Side-chain changes in a minibinder against a carbon-nitrogen hydrolase family protein

The target was a carbon-nitrogen hydrolase family protein from a Rhodothermaceae bacterium.

Target sequence: MKVVARDLTVALISEIFSSERELVDCLEHAHDQDAALAILPELPFNLWSPATKAVCAEDAEGPGGLRENMLCAAAKKAGIAVLGGVIRRDSGGLRTNLALLSDSHGCIIGSSAKHVLPDEEGFWECDHYRPSEDPPRIIEFTGIKLGVQICSDANRPTAAQLLAAQGVQVILAPRATSPSSWKRWRLAYQAMALTCSAWVVSVGRPRPEFGVDMGGPSLVVNPMGEVLLETTDRIAVTTLNLSAVEDARQSYPGYLVWAAKMYVAGWAEVHENHIQQRVT

Starting binder sequence: MTLAERLREALRRGDDEAFVKLARAIFFEQIRMHEKADESGDPADREAAEQLDRDFAEARERFADR

Structure prediction before any mutation:
């Protein structure tokens, strides 16, 4: 027997929430369809603050804040793990865009901060928080290796390759994107899934906000880069066959050796050149 | 003046920047009020949260129509 089959049933919930009761209703619907993990969009407990450059104190929170508590309480009540997010404020007042994973008991079991930020009309994210300098890491969920790539993180592939080198099986990709750019996002996610030999699961904010044209479908891509689900349904449930990850890793391009030493050297040179340019 | 009253005023004078900023504050206030209602079990707290929801939804519809 080569591999014991293991499945992960996921719910893709394309909605934002200001009410624990509404969140619990969606999560209970997903749980009734046997989902073990629900994925929400990028910053699902905020309106899209980067629509303008104006920063509000109410948008961010420290550990144990109201949004984090709502996520954890809802996950516990519904009995399902949930990926949500907050704008996290640290003890020094610096802000990050932080994805948070609650288990089905309402405990935070992992987090990942956005490291690639847009800076343009409708997406003034650099005014609201800073890019994380922490590399993305595996989050262990019931023996399953999860990773997170928030929205524009997908447009700089290096971080997803770090997850792949650590054995990631499923990459969760909450986003805030426009329907007009959807073909490019789908292409980026298909490339990520193929080159990482991992499932990619993406959920976006569902509707326009403050003149920013948000929308577009939820997406599931298998480890061979094939789109298995693309839907504008508010809630979609599907099952990921994790043996497909191992199968992909044994075939081209999944078996290719990581060139970690070359990347360390190359990126060190790039980084040094940027420092010299700023000084000069 | 309440946040909802300020939001309606920003809408009336066409001050989109003020409207967006107030809307973000109200979204946070919705979270606070719903949490309070859940913790207390008091029908008055529930009604206050739901009234804010209705007022905010109405203002957002008017803003979207502009």
């Amino acid at each position: 027997m080569k591999v014991v089959a293991r499945d992960l049933t996921v719910a893709l919930i394309s909605e934002i929430f200001s009410s624990e009761r509404e969140l619990v209703d969606c999560l209970e619907h997903a749980h009734d369809q046997d989902a073990a993990l629900a994925i929400l969009p990028e910053l699902p407990f905020n309106l899209w603050s980067p629509a303008t450059k104006a920063v509000c104190a109410e948008d961010a929170e420290g550990p144990g804040g109201l949004r984090e508590n709502m996520l954890c309480a809802a996950a516990k009540k519904a009995g399902i793990a949930v990926l949500g997010g907050v704008i996290r404020r640290d003890s020094g007042g610096l802000r990050t865009n932080l994805a948070l994973l609650s288990d089905s008991h309402g405990c935070i079991i992992g987090s990942s901060a956005k490291h690639v930020l847009p800076d343009e009309e409708g997406f003034w994210e650099c005014d609201h928080y800073r890019p994380s300098e922490d590399p993305p890491r595996i989050i262990e969920f019931t023996g399953i290796k999860l990773g997170v790539q928030i929205c524009s993180d997908a447009n700089r592939p290096t971080a997803a390759q770090l997850l792949a080198a650590q054995g990631v099986q499923v990459i969760l990709a909450p986003r805030a994107t426009s329907p007009s750019s959807w073909k490019r996002w789908r292409l980026a996610y298909q490339a990520m899934a193929l080159t990482c030999s991992a499932w990619v699961v993406s959920v976006g904010r569902p509707r326009p906000e403050f003149g920013v044209d948000m929308g577009g479908p939820s997406l599931v891509v298998n480890p061979m880069g094939e789109v298995l689900l693309e839907t504008t349904d508010r809630i979609a449930v599907t099952t990921l066959n994790l043996s497909a990850v191992e199968d992909a890793r044994q075939s081209y391009p999944g078996y290719l050796v990581w060139a970690a030493k070359m990347y360390v050297a190359g990126w060190a040179e790039v980084h040094e050149n940027h420092i010299q340019q700023r000084v000069t | 003046m309440t946040l909802a009253e300020r939001l309606r005023e920003a809408l009336r004078r066409g001050d989109d920047e003020a409207f967006v900023k107030l809307a973000r504050a109200i979204f946070f206030e919705q979270i606070r009020m719903h949490e309070k209602a859940d913790e207390s079990g008091d029908p008055a707290d529930r009604e206050a949260a739901e009234q804010l929801d209705r007022d905010f939804a109405e203002a957002r519809e008017r803003f979207a129509d502009r």

All structures and outcomes were computed, not measured, and each effect reflects a comparison between predicted interfaces.

The first candidate put leucine in place of the binder's Ala4 and threonine in place of Ala59, neither of which had steady target contact. Predicted binding improved, and this became the template, the design on which further changes were made. The new side chains also stayed off the target, so contacts did not explain the gain.

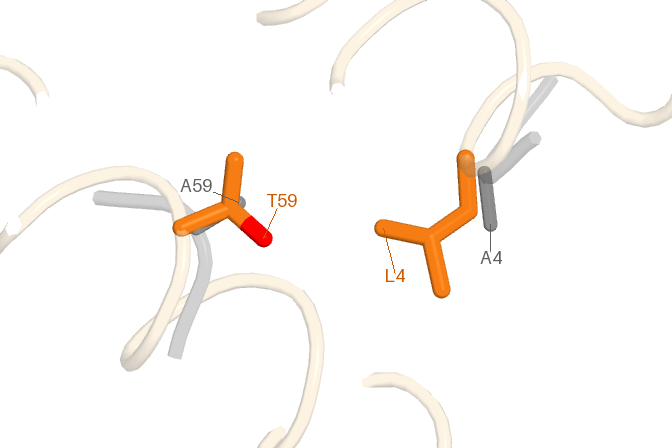
Leucine in place of Ala4 and threonine in place of Ala59, with old side chains gray, new ones orange and target residues, here too distant to draw, otherwise blue. In every panel, a dashed line is a polar contact in that particular model; some don't hold up in repeat predictions, and the text doesn't count them.

Next came lysine in place of Ala25, serine in place of Phe27, threonine in place of Ile31 and serine in place of His34. On the target, Ala25 had grazed Glu58, Ile31 had met Ser18, Arg67 and Met70, and His34 had touched Ser19. Phe27 had covered a patch formed by target Ile16, Phe17, Ser18, Phe45, Asn46 and Leu47. The candidate scored far below the template. Ser27 reached only target Leu47, and the lost packing probably outweighed Lys25's new salt bridge to target Glu58 and Thr31's backbone hydrogen bond to target Ser18.

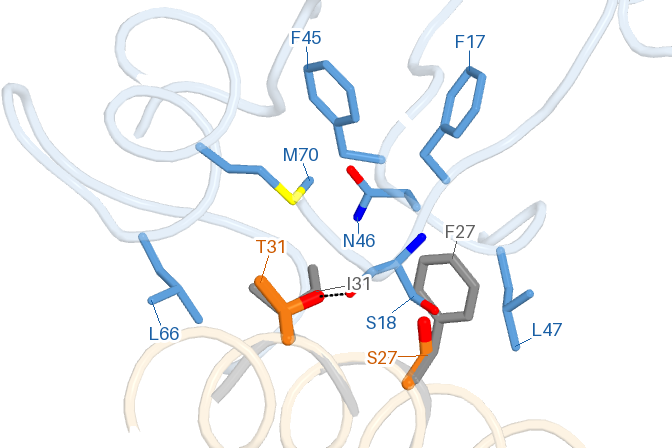
Serine in place of Phe27 and threonine in place of Ile31, with target Phe17, Ser18, Phe45, Leu47 and Met70.

Tyrosine in place of Phe27 and methionine in place of Ile31 were tried with isoleucine in place of Arg32 and glutamine in place of Glu35, both neighbors of target Leu66. Predicted binding was essentially unchanged, and the template stayed. Tyr27 covered the same patch and hydrogen-bonded to the backbone of target Phe17 and Ser18, while Met31 reached target Phe45. Similar nonpolar coverage may explain the tie.

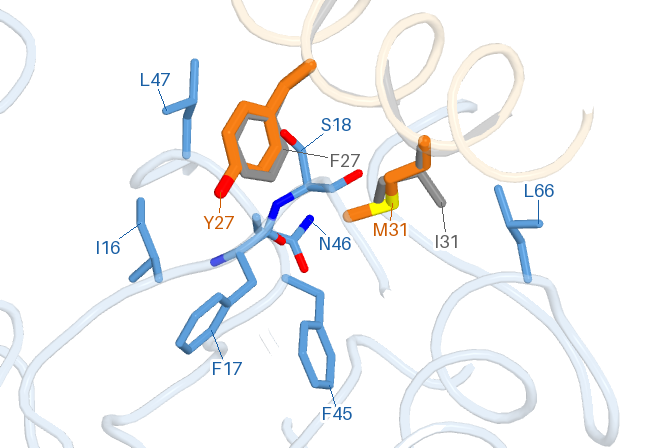
Tyrosine in place of Phe27 and methionine in place of Ile31, with target Phe17, Ser18, Phe45 and Leu66.

Another candidate had glutamine in place of Arg8 and valine in place of Ile26, both off the interface, with glutamine in place of Arg32, beside target Leu66, and tryptophan in place of Phe63, against target Phe210. It scored above the template and replaced it. Trp63 kept the Phe210 contact, and the binder's Phe28 and Glu35 gained packing with target Arg67 and Leu66, respectively. A broader ring may have suited Phe210, although its contribution was not isolated.

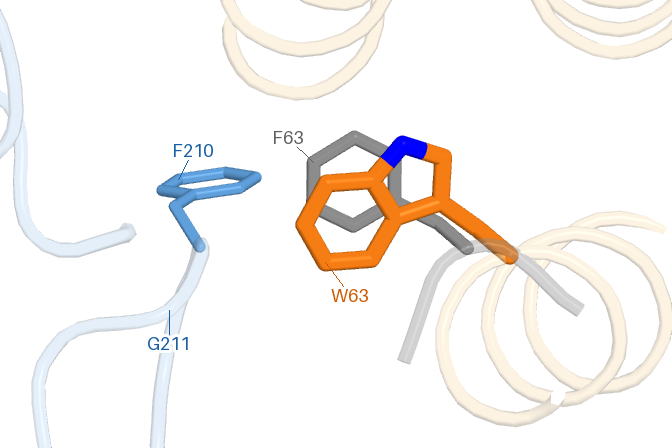
Tryptophan in place of Phe63, with target Phe210 and Gly211.

Isoleucine in place of Ala23, which rested against target Phe210, was paired with leucine in place of Phe56, which brushed target Leu47. Predicted binding was greatly reduced, and no reliable bound arrangement emerged. A branched side chain may have been too bulky at position 23, but either change could have been responsible.

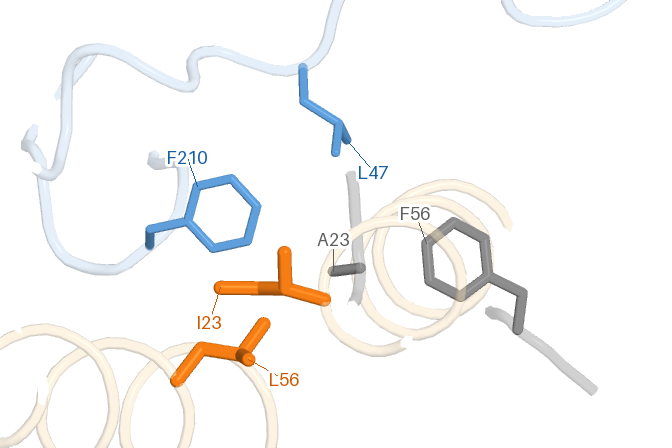
Isoleucine in place of Ala23 and leucine in place of Phe56, with target Leu47 and Phe210.

The following candidate carried alanine in place of Glu35, histidine in place of Phe56 and asparagine in place of Asp65. Glu35 had lain against target Leu66, Phe56 had skimmed target Leu47, and Asp65 had no steady partner. With improved predicted binding, it became the template. Ala35 and His56 made only faint contact, leaving the gain unexplained, though removing negative charge may have suited a target surface rich in acidic residues.

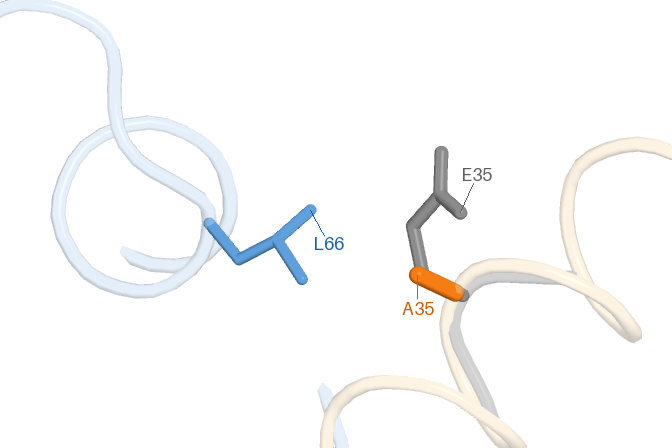
Alanine in place of Glu35, with target Leu66.

Methionine in place of Lys21, which lay against target Ala54 and Cys56, accompanied tyrosine in place of Ala23 and leucine in place of Phe27, at the target's Phe210 and Phe45 patch, respectively. The result scored far below the template and could not be placed confidently on the target. Crowding at position 23 and thinner coverage at 27 were both plausible causes.

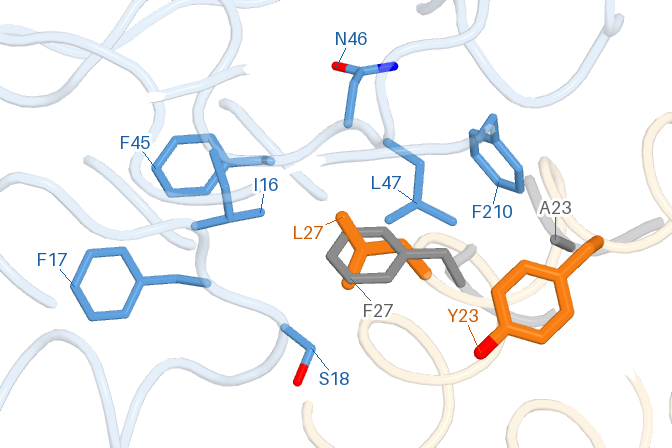
Leucine in place of Phe27 and tyrosine in place of Ala23, with target Phe17, Phe45, Leu47 and Phe210.

Isoleucine in place of Val20, lysine in place of Ala23, asparagine in place of Arg24 and serine in place of Phe27 were then combined. Val20 had touched target Thr52 and Phe210. Arg24 had formed a salt bridge with target Asp59, hydrogen-bonded to the backbone of target Ser49 and Ala54, and leaned on target Cys56 and Phe210. Predicted binding fell sharply, with no dependable placement. The short side chains at 24 and 27 probably could not reach most of their predecessors' partners.

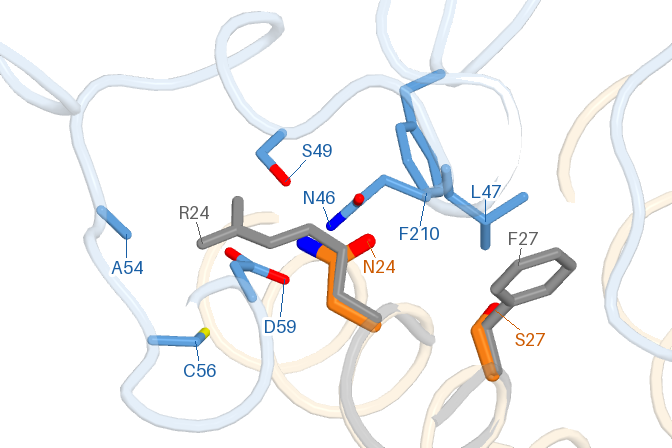
Asparagine in place of Arg24 and serine in place of Phe27, laid onto the template's pose, with target Leu47, Ser49, Ala54 and Asp59.

Methionine in place of Lys21 and leucine in place of Phe27 returned, with aspartate in place of Arg46, which sat near the like-charged target Arg21, and lysine in place of His56, at the edge of target Leu47. This candidate scored far below the template. The binder's Asp46 and Asp38 formed salt bridges with target Arg21, but Leu27 lost target Ile16, Phe17 and Phe45, and Ile31 lost target Met70. The new charge pairs apparently could not offset the accompanying changes.

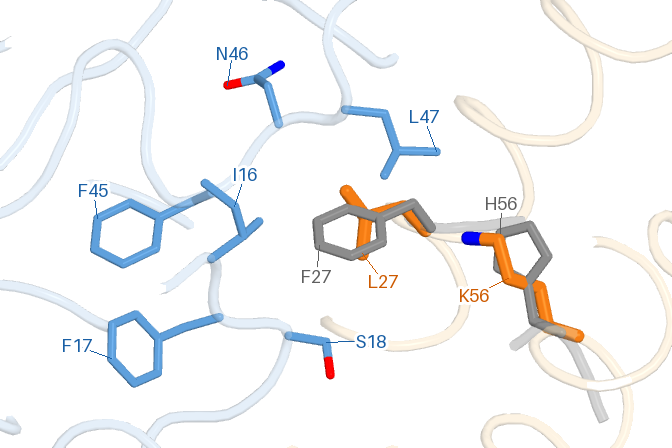
Leucine in place of Phe27 and lysine in place of His56, with target Ile16, Phe17, Phe45 and Leu47.

Tyrosine in place of Arg24, the partner of target Asp59, came with arginine in place of Phe28 and tryptophan in place of Asp38. Phe28 had lain across target Glu58, Leu66 and Arg67, and Asp38 near target Glu20. Predicted binding was reduced. Although Trp38 reached target Arg21 and Lys77, Tyr24 lacked the salt bridge and the hydrogen bond to target Ala54, and Arg28 brought positive charge near target Arg67. Poorer charge matching was a likely cause.

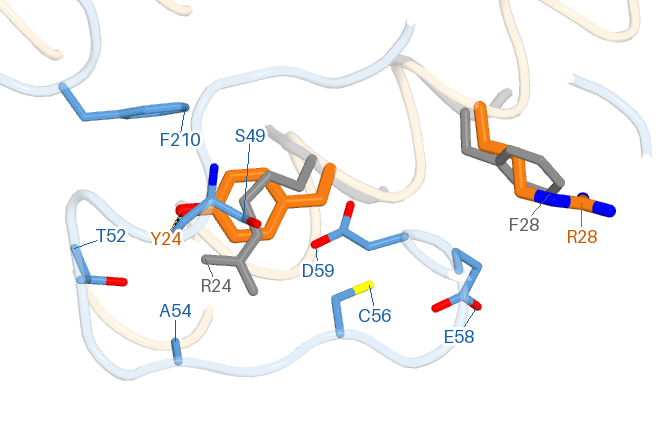
Tyrosine in place of Arg24 and arginine in place of Phe28, with target Ser49, Ala54, Glu58 and Asp59.

Methionine in place of Phe27, over the target's Phe45 patch, was paired with tyrosine in place of His34, beside target Ser19. The candidate scored level with the template, which was retained. Met27 touched only target Ser18, Asn46 and Leu47, as leucine had, while Tyr34 added contact with Ser18. Tyrosine may have compensated, but the tie suggested that a ring at 27 was not indispensable.

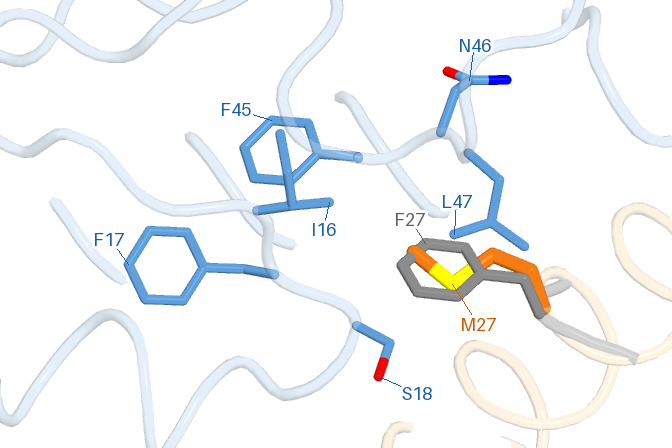
Methionine in place of Phe27, with target Phe17, Ser18, Phe45, Asn46 and Leu47.

Glycine in place of Ala25, phenylalanine in place of Ile31 and serine in place of Gln32 altered residues facing target Glu58, Met70 and Leu66, respectively. A large reduction in predicted binding followed. Phe31 added target Phe45, but the binder's Phe27 lost target Phe17 and Phe28 lost target Arg67. The extra ring may have displaced its neighbors, and glycine may have loosened the helix.

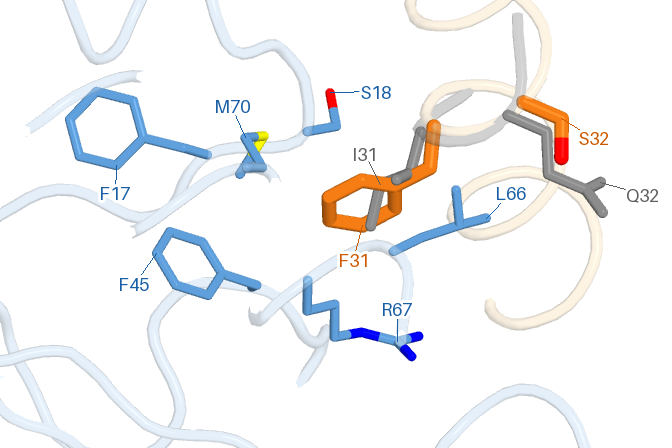
Phenylalanine in place of Ile31 and serine in place of Gln32, with target Phe45, Leu66, Arg67 and Met70.

A further candidate used isoleucine in place of Val20, against target Thr52 and Phe210, with leucine in place of both Phe28 and Ala35, near target Leu66. Predicted binding held steady, and the changes were not kept. Ile20 preserved valine's contacts, whereas Leu28 retained only target Glu58. Added packing by the binder's Ala25 and Gln30 may have balanced that loss.

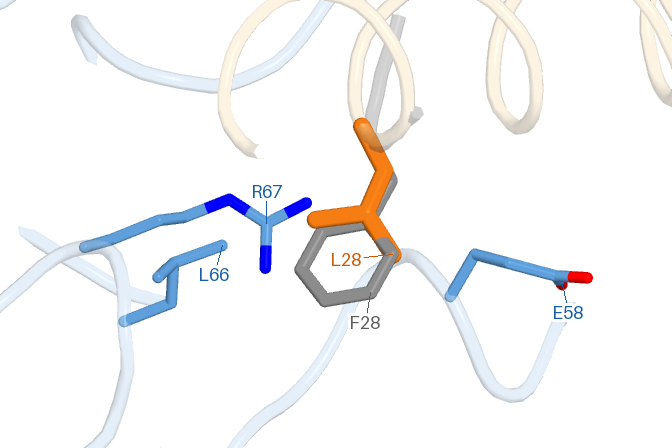
Leucine in place of Phe28, with target Glu58, Leu66 and Arg67.

Leucine in place of Glu29 and glutamate in place of Ala57 changed positions without steady target contact. The candidate scored about the same as the template, which remained. Neither new side chain engaged the target, consistent with the tie.

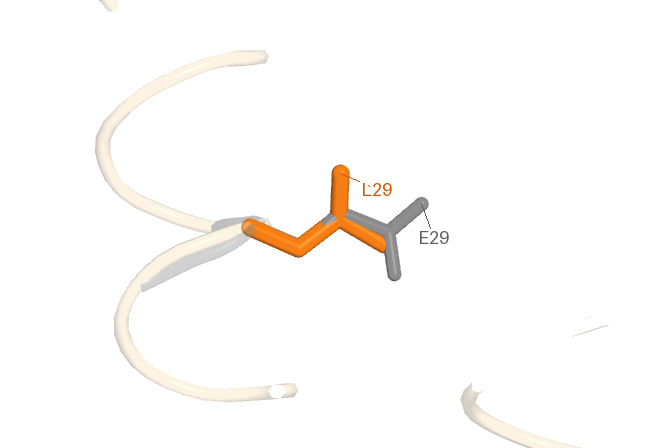
Leucine in place of Glu29, with no target residue close enough to draw.

Glutamate in place of Val20, glutamine in place of Ala23 and methionine in place of Arg24 changed the group around target Phe210, alongside isoleucine in place of Asp53, near target Glu22. This combination scored far below the template. Glu20 and Met24 both lost Phe210, though Gln23 touched it. Methionine could supply neither arginine's salt bridge nor its hydrogen bonds, which probably contributed.

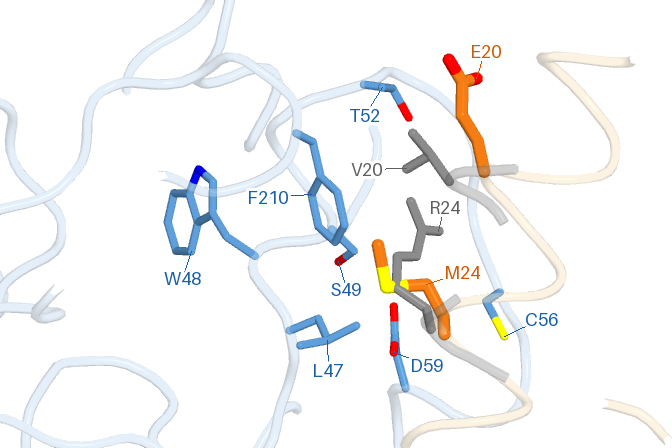
Methionine in place of Arg24 and glutamate in place of Val20, with target Ser49, Thr52, Asp59 and Phe210.

Isoleucine in place of Phe27, on the target's Phe45 patch, was joined by arginine in place of Gln32 and serine in place of Ala35, both near target Leu66. Predicted binding was reduced. Ile27 held only target Leu47, suggesting that its short, branched shape could not span the patch.

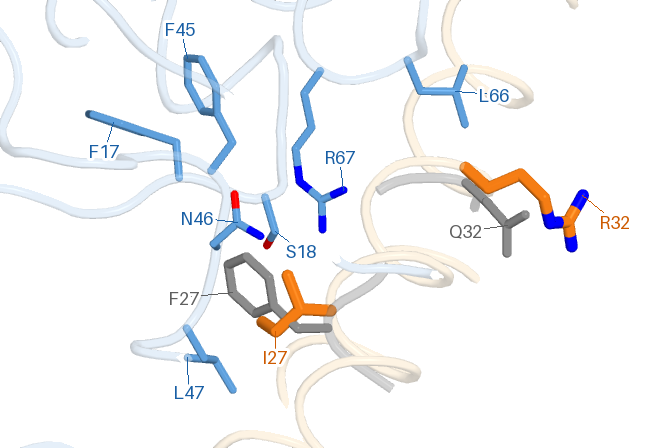
Isoleucine in place of Phe27 and arginine in place of Gln32, with target Phe45, Leu47 and Leu66.

Lysine in place of Arg24, asparagine in place of Ile31 and valine in place of Trp63 altered the partners of target Asp59, Met70 and Phe210, respectively. The candidate scored far below the template, and its position on the target was uncertain. Lysine kept the charge but lacked arginine's spread of hydrogen-bond donors, while the other changes removed nonpolar surface. Any of these could have mattered.

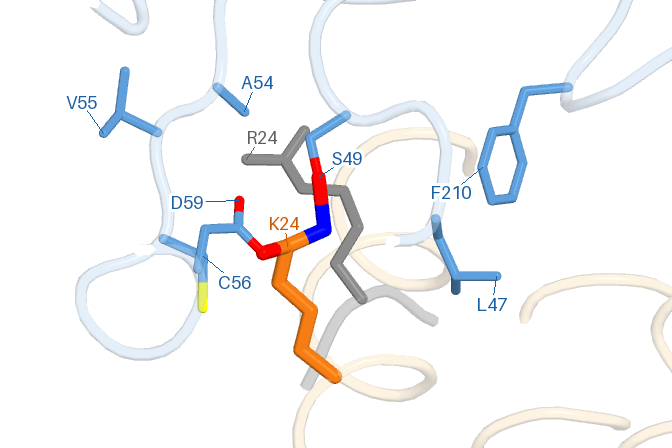
Lysine in place of Arg24, with target Ser49, Ala54, Asp59 and Phe210.

The best design overall was the sixth candidate, which scored far above the start and had a confidently predicted interface. It carried Leu4, Gln8, Val26, Gln32, Ala35, His56, Thr59, Trp63 and Asn65.

Final binder sequence: MTLLERLQEALRRGDDEAFVKLARAVFFEQIQMHAKADESGDPADREAAEQLDRDHAETRERWANR

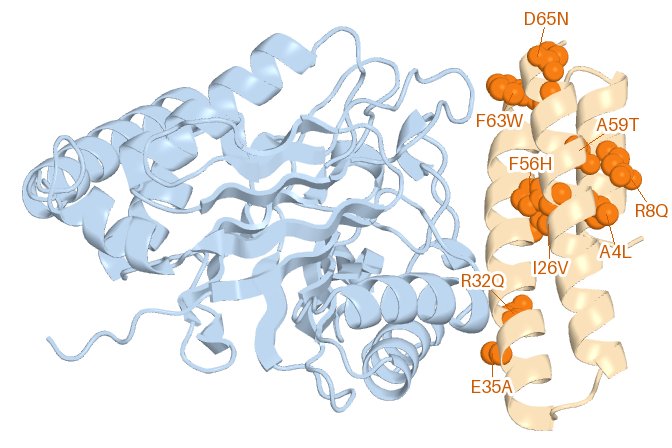
The final complex, with the target pale blue, the binder pale orange and side chains differing from the start as orange spheres.

The predictions favored keeping the central contacts of the binder's second helix, though grouped changes made each position's role an inference. At 24 they favored arginine, pairing with target Asp59 and the nearby backbone. At 27, phenylalanine or tyrosine best covered the target's Phe45 patch, and methionine was tolerated alongside Tyr34. Position 31 suited isoleucine or methionine, 28 phenylalanine or leucine, and 20 valine or isoleucine. Around target Phe210, the preferred arrangement was alanine at 23 and an aromatic ring at 63.

The changes to avoid, on these predictions, were enlarging Ala23, replacing Arg24, putting serine, leucine or isoleucine at 27, and putting a polar residue or phenylalanine at 31. New salt bridges at the margins did not rescue candidates that had lost central packing.